Shaping a small binder for an OB-domain protein

The target is the transport-associated OB type 1 domain-containing protein from Dactylosporangium, and the sequence shown may be one domain of it. The site has two parts: an exposed strand and a nearby loop. Both offer leucine, valine, proline and tyrosine, which reward snug nonpolar contact, but arginines sit among them, and the loop also presents backbone groups that can hydrogen bond. A binder therefore has to cover greasy surface without leaving the polar groups unanswered. The changes in binding told here, like the structures, are computed by a model; nobody has observed them in an experiment.

Target sequence: MRDSSLLVRDAGPLTVAEPTINRVPAMLVGQPGRPVLAVWGQQVPVRELVRQRPVLHRYLGRPVILGIQPEDLQDALVRGPGPAGSAALVLHGTVRYVRLAGAHRIVQLELADGEGFAQPAPVLVARMSGGSAAGPGDPIMLAIDMGHLMVFDAQSGLSLW

Starting binder sequence: DEDEDRKVLGKAVERIGSLRFIIEIKKKYVLQTVKDLDDPDGEPVELLHPLPKEVKEGKPNVFLRLPFFEDGKERTVTARVRVNYN

Structure prediction before any mutation:
């Protein structure tokens, strides 16, 4: 079957497709009292997420798909005074491409290399405020609102809520 | 600072088919504006690129290779730009 189900907010043929949602492979790991999302080798403690969504206990040691809206990926340095490396709220990436969109920037980025991974890094698209100074090639810390984070079964695609 | 970001040090206009590219070398970055002239209601797309080393070295003539997207595929436009540093 040809996959024509590209779920994007089409801004026309001359732009990076801004998806409705970024779909990012991850693994839920750790112990029940200390769950961690492993996203391309970056590890994010997620005790509160699992506490709020008890079905995720069944996914310890199993793959999931994270759903992250473009507007929920923000430059951590602009959003607030949060320290670099706040593992509960931050992923690290490298900016590949920036498009200006009025008061916003549409930023394509790849997650920072996970050690030991042979596969290409996941690529995400963010809709950021215009205050970010990140340009192509720059490292970026991405602040993600855990309350807006979606989690799906990696095989079925069903929401884990 | 906004006035310095508006100053255009060099400019080129390029065409690929119906696509018009306006390429401006500014103090901090290169701004590429792409418009499909066959789609008059379509909004131009503005892309930011880092300054090439030739600009950082003060060279008066700069050759640019800039990515852009067409139908989800990355392509390249090339331009030669005369740069005025004064």

The starting binder is a minibinder of 86 residues. Its fourth strand lies along the target's strand: binder Glu46 and Leu48 share backbone hydrogen bonds with target Leu100 and Val98, while binder Val45, Leu47 and Leu48 add nonpolar packing. Binder Leu19, Val34 and Phe69 cover the target's loop around Leu14. Each round makes one or more substitutions in the incumbent, the best design so far.

Round one makes two substitutions, histidine 49 to alanine and arginine 65 to glutamine. It is through this pair that the binder is modified, and its predicted affinity for the target rises greatly, so the new design becomes the incumbent. His49, on strand four, has only a weak contact with target Pro136; Ala49 packs against target Tyr97. Residue 65, on strand five, has no steady contact either way. The binder also resettles: Leu47 gains target Thr15, while Phe69 gives up target Tyr97 and gains a backbone hydrogen bond with target Leu14. Small, nonpolar alanine may simply sit more easily beside the tyrosine ring.

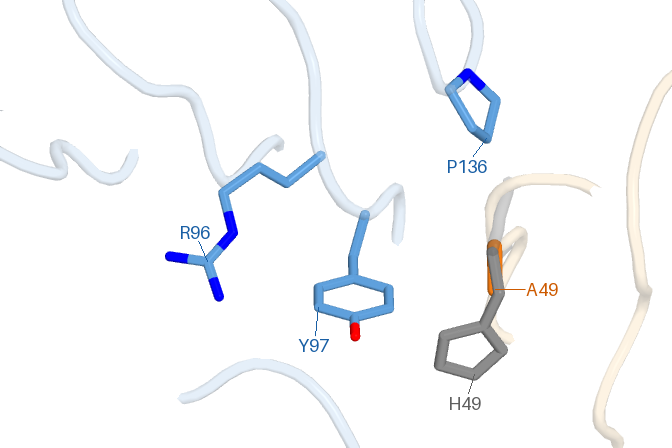
Histidine 49 to alanine, with the old side chain in gray, the new one in orange and target residues Arg96, Tyr97 and Pro136 in blue. The close-ups each come from a single predicted structure, whose polar contacts are dashed; the text follows the consensus of the predictions, so the two can differ.

Round two substitutes leucine 19 to methionine and proline 67 to tyrosine. Against the incumbent, the pair likely loses on binding, by a plain margin, and is dropped. Leu19, on strand two, packs on target Pro13, but Met19 finds no steady partner. Pro67, on strand five, moves from target Tyr97 to target Val8 when it becomes tyrosine. Phe69 also loses its packing and its backbone bond at target Leu14. Tyrosine's extra bulk may push the strand off its earlier seat.

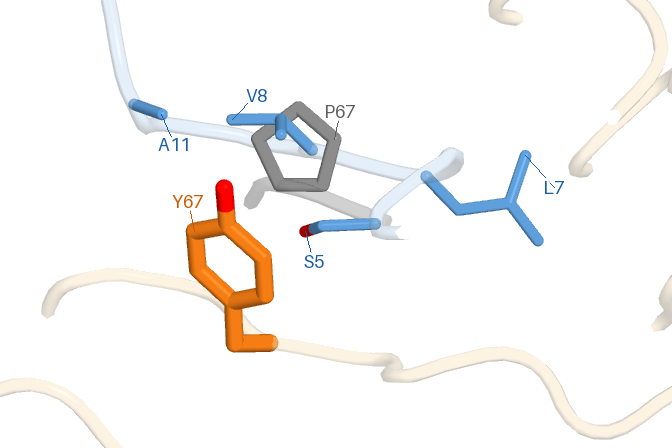
Proline 67 to tyrosine, with target residues Ser5, Leu7, Val8 and Ala11.

Round three substitutes valine 34 to leucine and leucine 48 to asparagine. The double variant's grip on the target is predicted to be far looser than before, and the incumbent stays. Val34, on strand three, only grazes target Pro13 and Thr15. Leu48 does more, packing on target Val98, Leu100 and Pro136 besides its backbone bond with Val98. The model finds no reliable placement for the variant, so its new contacts cannot be read. Polar asparagine is probably a poor match for that nonpolar trio.

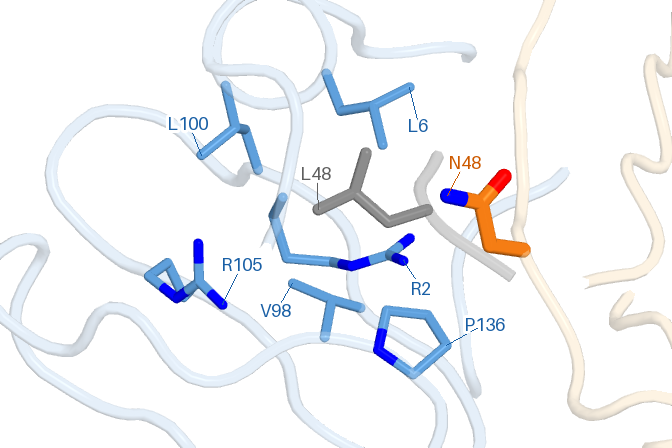
Leucine 48 to asparagine, with target residues Arg2, Leu6, Val98, Leu100, Arg105 and Pro136.

Round four changes three neighbors on strand four: leucine 47 to tyrosine, leucine 48 to phenylalanine and alanine 49 to valine. Scoring of this trio against the target places it, by prediction, far below the incumbent, which is kept. Leu47 packs on target Thr15, Tyr97 and Arg99, Leu48 on Val98, Leu100 and Pro136, and Ala49 on Tyr97. With all three changed, the model cannot settle the complex. Every new side chain is larger than the old one, so crowding is a plausible cause.

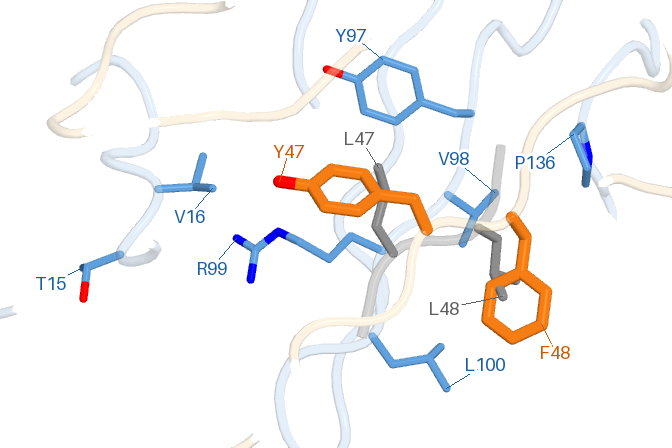
Leucine 47 to tyrosine and leucine 48 to phenylalanine, with target residues Thr15, Val16, Tyr97, Val98, Arg99, Leu100 and Pro136.

Round five substitutes leucine 19 to tyrosine, alanine 49 to lysine and glutamate 70 to aspartate. It is through these three that the binder is modified, and its predicted affinity for the target rises by a plain margin; the variant becomes the incumbent. Lys49 keeps Ala49's packing on target Tyr97, adds packing on Pro13, and its side chain hydrogen bonds to the backbone of target Ala11 and Pro13. Tyr19 makes only a slight contact with target Leu14, and Asp70 loses a faint one with Gly12. Lysine probably helps because it is long enough to pack and polar enough to bond, though the round does not separate the three.

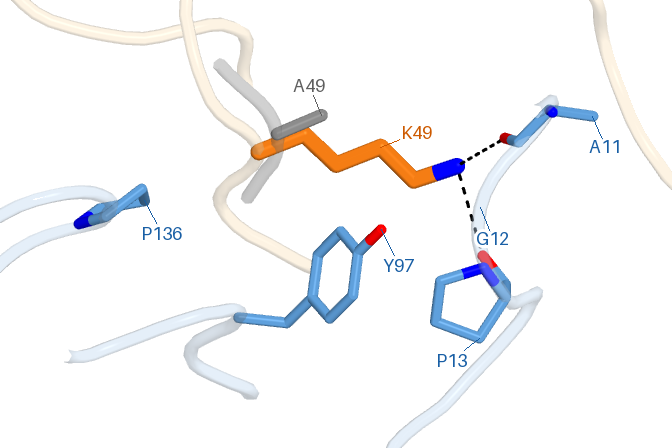
Alanine 49 to lysine, with target residues Ala11, Gly12, Pro13, Tyr97 and Pro136.

Round six substitutes leucine 31 to lysine, lysine 49 back to alanine and phenylalanine 63 to glutamate. Against the incumbent, the trio likely loses on binding, plainly, and is not carried forward. Ala49 keeps target Tyr97 but gives up Pro13 and both hydrogen bonds. Leu31, on strand three, loses a faint touch on target Leu100, and residue 63, on strand five, loses its backbone hydrogen bond to target Arg9. Tyr19 gains packing on target Gly12 and Pro13, evidently too little to compensate. Alanine has no polar group in its side chain to replace lysine's bonds.

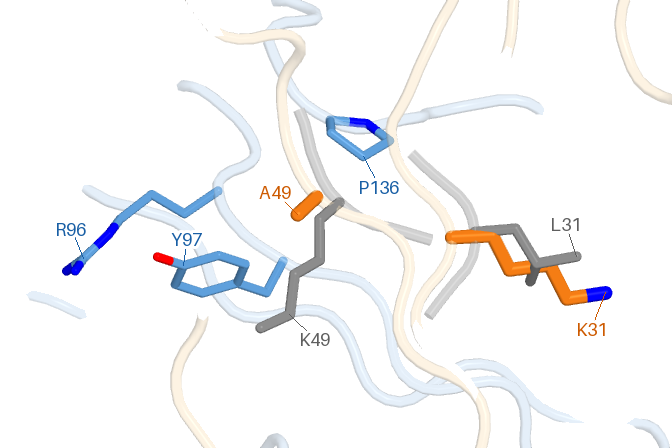
Lysine 49 to alanine and leucine 31 to lysine, with target residues Arg96, Tyr97 and Pro136.

Round seven substitutes glutamate 46 to aspartate, leucine 48 to tyrosine and threonine 76 to glutamate. The variant's grip on the target is predicted to be far looser than the incumbent's, so the incumbent stands. Glu46 packs on target Leu100 as well as sharing a backbone bond with it; Leu48 holds its usual three nonpolar partners; Thr76, on strand six, merely brushes target Ala11. No dependable pose emerges for the variant. Tyrosine is both bulkier and more polar than leucine, which may spoil the fit at 48.

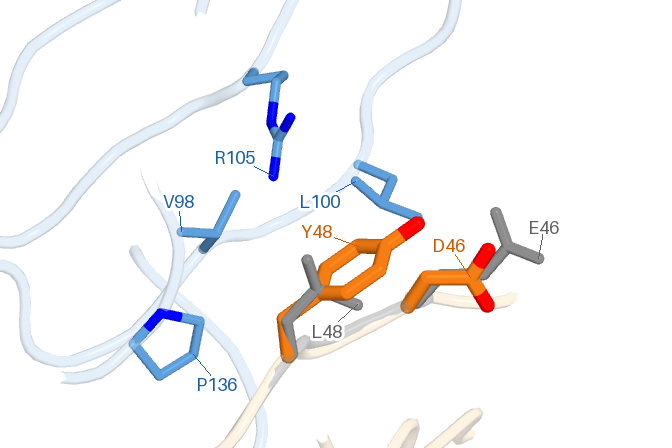
Leucine 48 to tyrosine and glutamate 46 to aspartate, with target residues Val98, Leu100, Arg105 and Pro136.

Round eight substitutes lysine 49 to alanine and threonine 76 to valine. Scoring of the pair against the target places it, by prediction, plainly below the incumbent, which remains. Ala49 again keeps only target Tyr97, and Val76 loses a contact that was already faint. Leu47 and Pro67 gain target Tyr97, but Leu47 lets go of target Pro13 and Arg99, and Phe21 lets go of Leu14. Losing lysine's hydrogen bonds is the likeliest cost.

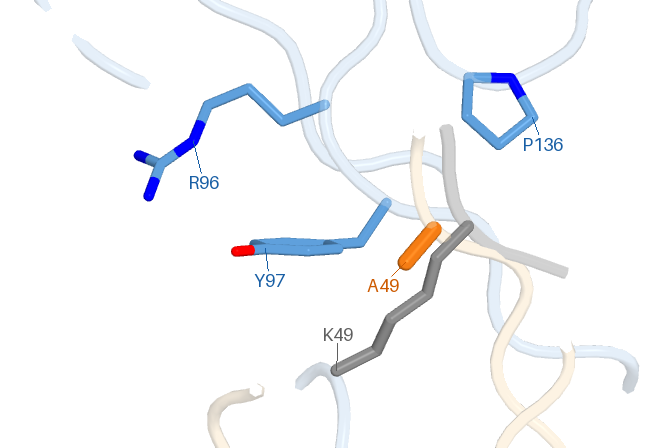
Lysine 49 to alanine, with target residues Arg96, Tyr97 and Pro136.

Round nine substitutes glutamate 46 to histidine, phenylalanine 63 to serine and leucine 66 to arginine. It is through this trio that the binder is modified, and its predicted affinity for the target falls steeply; the incumbent is retained. Before the change, Glu46 bonds to and packs on target Leu100, Phe63 bonds through its backbone to target Arg9, and Leu66, on strand five, makes a slight contact with Ala11. The model offers no trustworthy arrangement afterward, and the old contacts alone do not show which substitution does the damage.

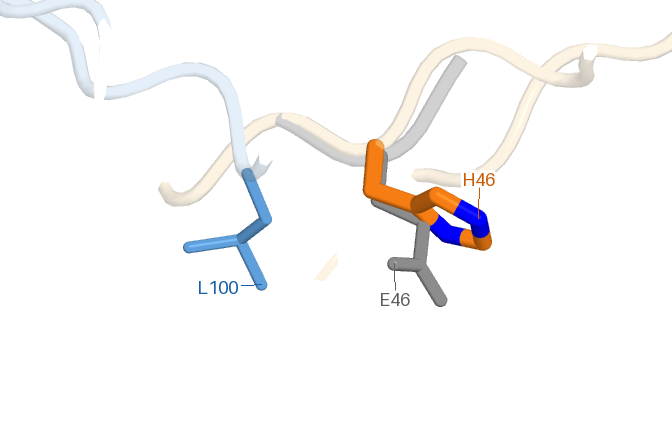
Glutamate 46 to histidine, with target residue Leu100.

Round ten substitutes phenylalanine 21 to isoleucine and lysine 49 to alanine. Against the incumbent, the pair likely loses on binding, by a plain margin, and is set aside. Phe21, on strand two, packs on target Leu14, and Ile21 has no steady contact. Yet round eight loses that same contact with Phe21 unchanged, so isoleucine cannot be assigned the blame. Ala49 once more keeps target Tyr97 without lysine's hydrogen bonds, which probably contributes.

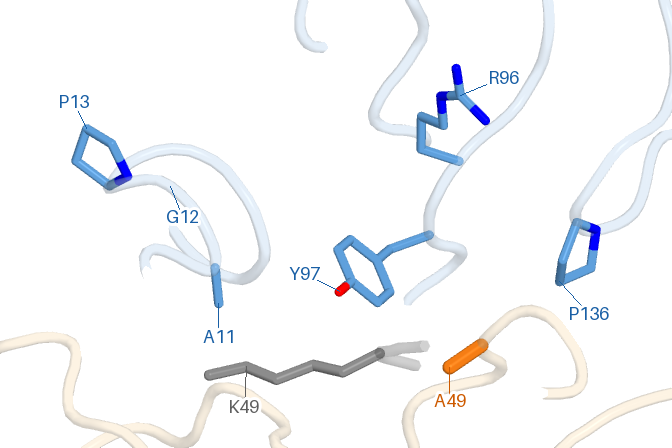
Lysine 49 to alanine, with target residues Ala11, Gly12, Pro13, Arg96, Tyr97 and Pro136.

Round eleven substitutes leucine 47 to phenylalanine, glutamate 54 to isoleucine and leucine 66 to phenylalanine. The variant's grip on the target is predicted to be far looser than before, and the incumbent holds its place. Leu47 packs on target Pro13, Thr15 and Arg99; Glu54, on the second helix, forms a salt bridge with target Arg9; Leu66 only skims Ala11. The variant's pose is too uncertain to interpret. Uncharged isoleucine cannot form that salt bridge, which may be part of the loss.

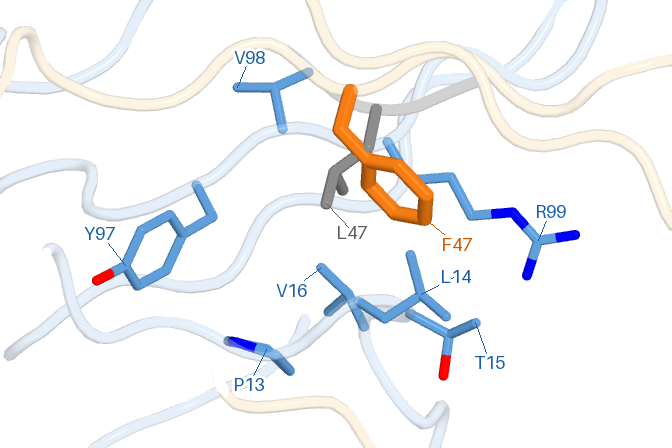
Leucine 47 to phenylalanine, with target residues Pro13, Leu14, Thr15, Val16, Tyr97, Val98 and Arg99.

Round twelve substitutes phenylalanine 21 to tryptophan, tyrosine 29 to leucine and leucine 47 to phenylalanine. Scoring of the trio against the target places it, by prediction, far below the incumbent, which continues. Phe21 packs on target Leu14, Tyr29, in a loop, on Pro136, and Leu47 on Pro13, Thr15 and Arg99. The model again gives no firm position for the replacements. Phenylalanine is bulkier than leucine, so a poor fit at 47 may contribute, as it may in round eleven.

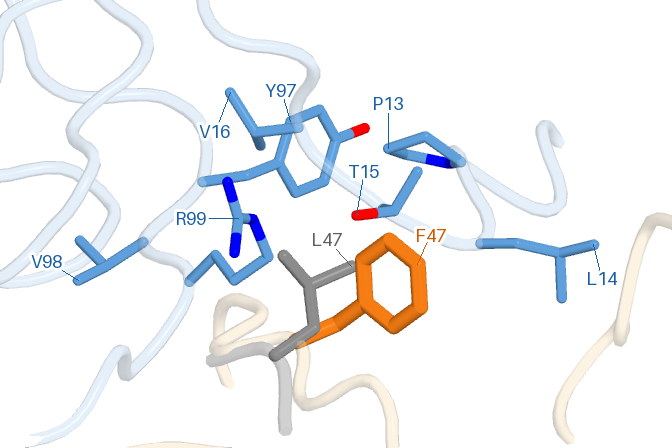
Leucine 47 to phenylalanine, with target residues Pro13, Leu14, Thr15, Val16, Tyr97, Val98 and Arg99.

Round thirteen substitutes leucine 48 to serine and proline 67 to leucine. It is through this pair that the binder is modified, and its predicted affinity for the target falls sharply, leaving the incumbent in place. Leu48 packs on target Val98, Leu100 and Pro136, and Pro67 on Ala11, Pro13 and Leu14. What replaces these contacts is unclear, because the predicted complex is unreliable. Serine is small and polar, so it probably cannot fill leucine's nonpolar role.

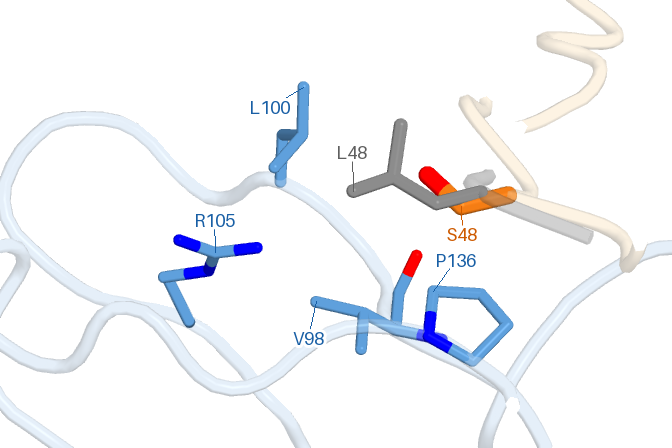
Leucine 48 to serine, with target residues Val98, Leu100, Arg105 and Pro136.

Round fourteen substitutes leucine 47 to proline and phenylalanine 69 to isoleucine. Against the incumbent, the pair likely loses on binding, and heavily, so it goes no further. Leu47 packs on target Pro13, Thr15 and Arg99, while Phe69, on strand five, packs on Leu14. No convincing pose is found for the variant. Proline is rigid and lacks a backbone NH, so it probably disturbs the strand that carries Leu47.

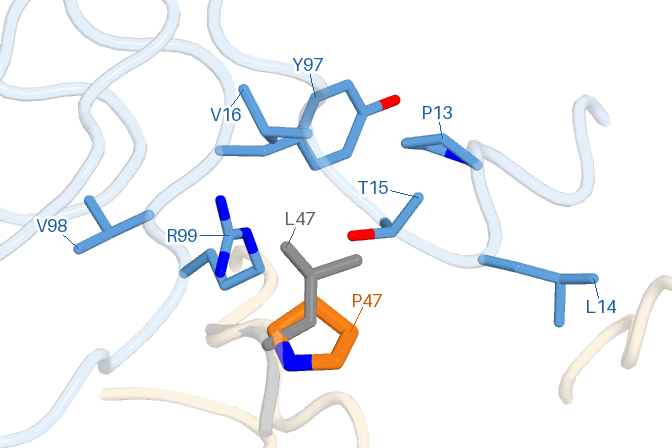
Leucine 47 to proline, with target residues Pro13, Leu14, Thr15, Val16, Tyr97, Val98 and Arg99.

Round fifteen substitutes glutamate 43 to aspartate and lysine 49 to alanine. The pair's grip on the target is predicted to be plainly looser than before, and the incumbent stays. Residue 43, in a loop, has no steady target contact before or after. Ala49 keeps target Tyr97 but loses Pro13 and the two hydrogen bonds. Tyr19 and Val34 gain target Pro13, while Leu47 loses it. Since the companion substitution is remote from any contact, the missing lysine is the likelier cause, though not a proven one.

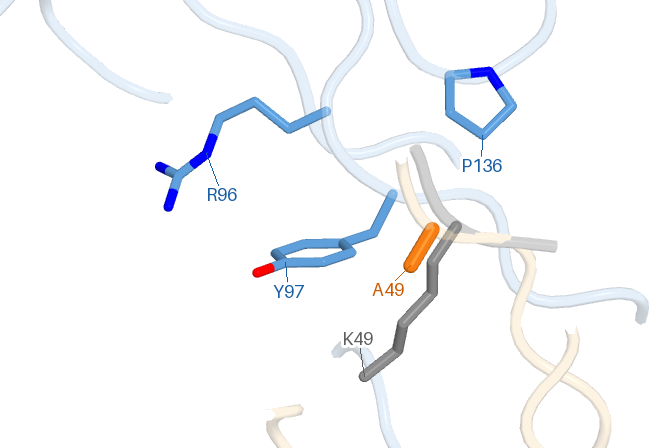
Lysine 49 to alanine, with target residues Arg96, Tyr97 and Pro136.

Round sixteen substitutes glutamate 46 to glutamine, lysine 49 to phenylalanine and phenylalanine 63 to tyrosine. Scoring of the trio against the target places it, by prediction, far below the incumbent, which is kept. Gln46 retains the backbone bond with target Leu100 but not the packing. Phe49 packs on target Tyr97 yet has no polar group to replace lysine's bonds, a likely part of the cost. Residue 63 loses its backbone bond to target Arg9. Still, several contacts survive or appear, so the contacts do not fully explain so large a drop.

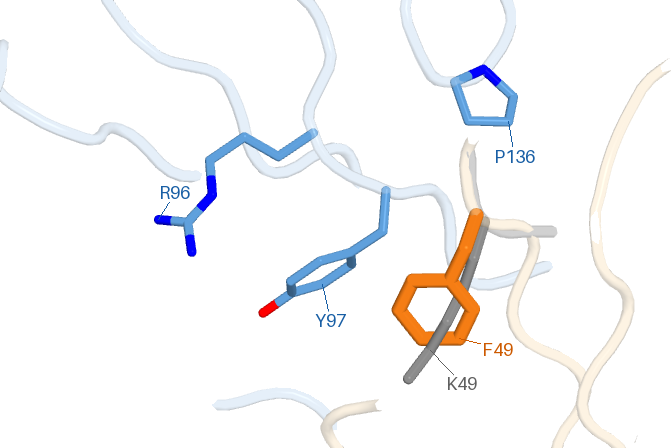
Lysine 49 to phenylalanine, with target residues Arg96, Tyr97 and Pro136.

The best design overall is the one from round five, predicted to bind far better than the start. It carries Tyr19, Lys49, Gln65 and Asp70.

Final binder sequence: DEDEDRKVLGKAVERIGSYRFIIEIKKKYVLQTVKDLDDPDGEPVELLKPLPKEVKEGKPNVFLQLPFFDDGKERTVTARVRVNYN

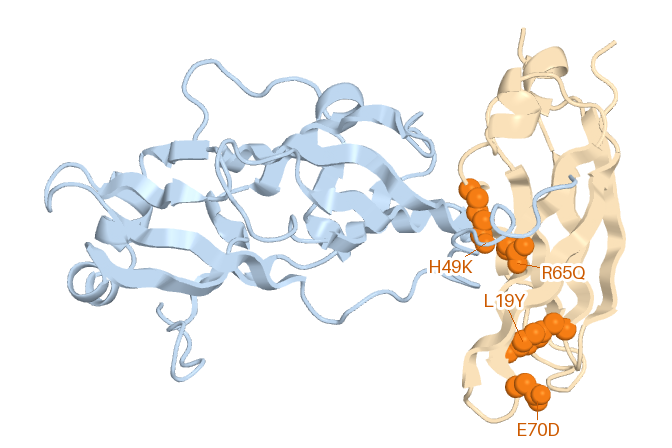
The whole final complex, with the target in pale blue, the binder in pale orange and the side chains that differ from the start as orange spheres.

What does this target want from a binder? The predictions favor a fourth strand that pairs with the target's strand and keeps leucine at 47 and 48. Tyrosine, phenylalanine and proline at 47, and asparagine, phenylalanine, tyrosine and serine at 48, all appear in variants with large predicted losses. Each had company, so the lesson is strong but not isolated: a medium-sized, flexible, nonpolar side chain is the safe choice, and polar or aromatic replacements are best avoided.

At 49 the predictions favor lysine, long enough to pack on target Tyr97 and Pro13 and able to hydrogen bond to the loop's backbone. Alanine is better than the original histidine in the pair tested, but every variant that returns lysine to alanine is predicted to be weaker. Phenylalanine keeps the tyrosine contact without the bonds, and its variant fares worse still.

Glu46 is best left alone, although its backbone bond does not explain why aspartate, histidine and glutamine all sit in losing variants. Around the target's loop, the predictions support keeping Phe21, Phe69 and Pro67 for nonpolar cover, Phe63 for its backbone bond to target Arg9, and Glu54 for its salt bridge with that arginine. Their replacements were tested only alongside others, so these are cautions rather than rules.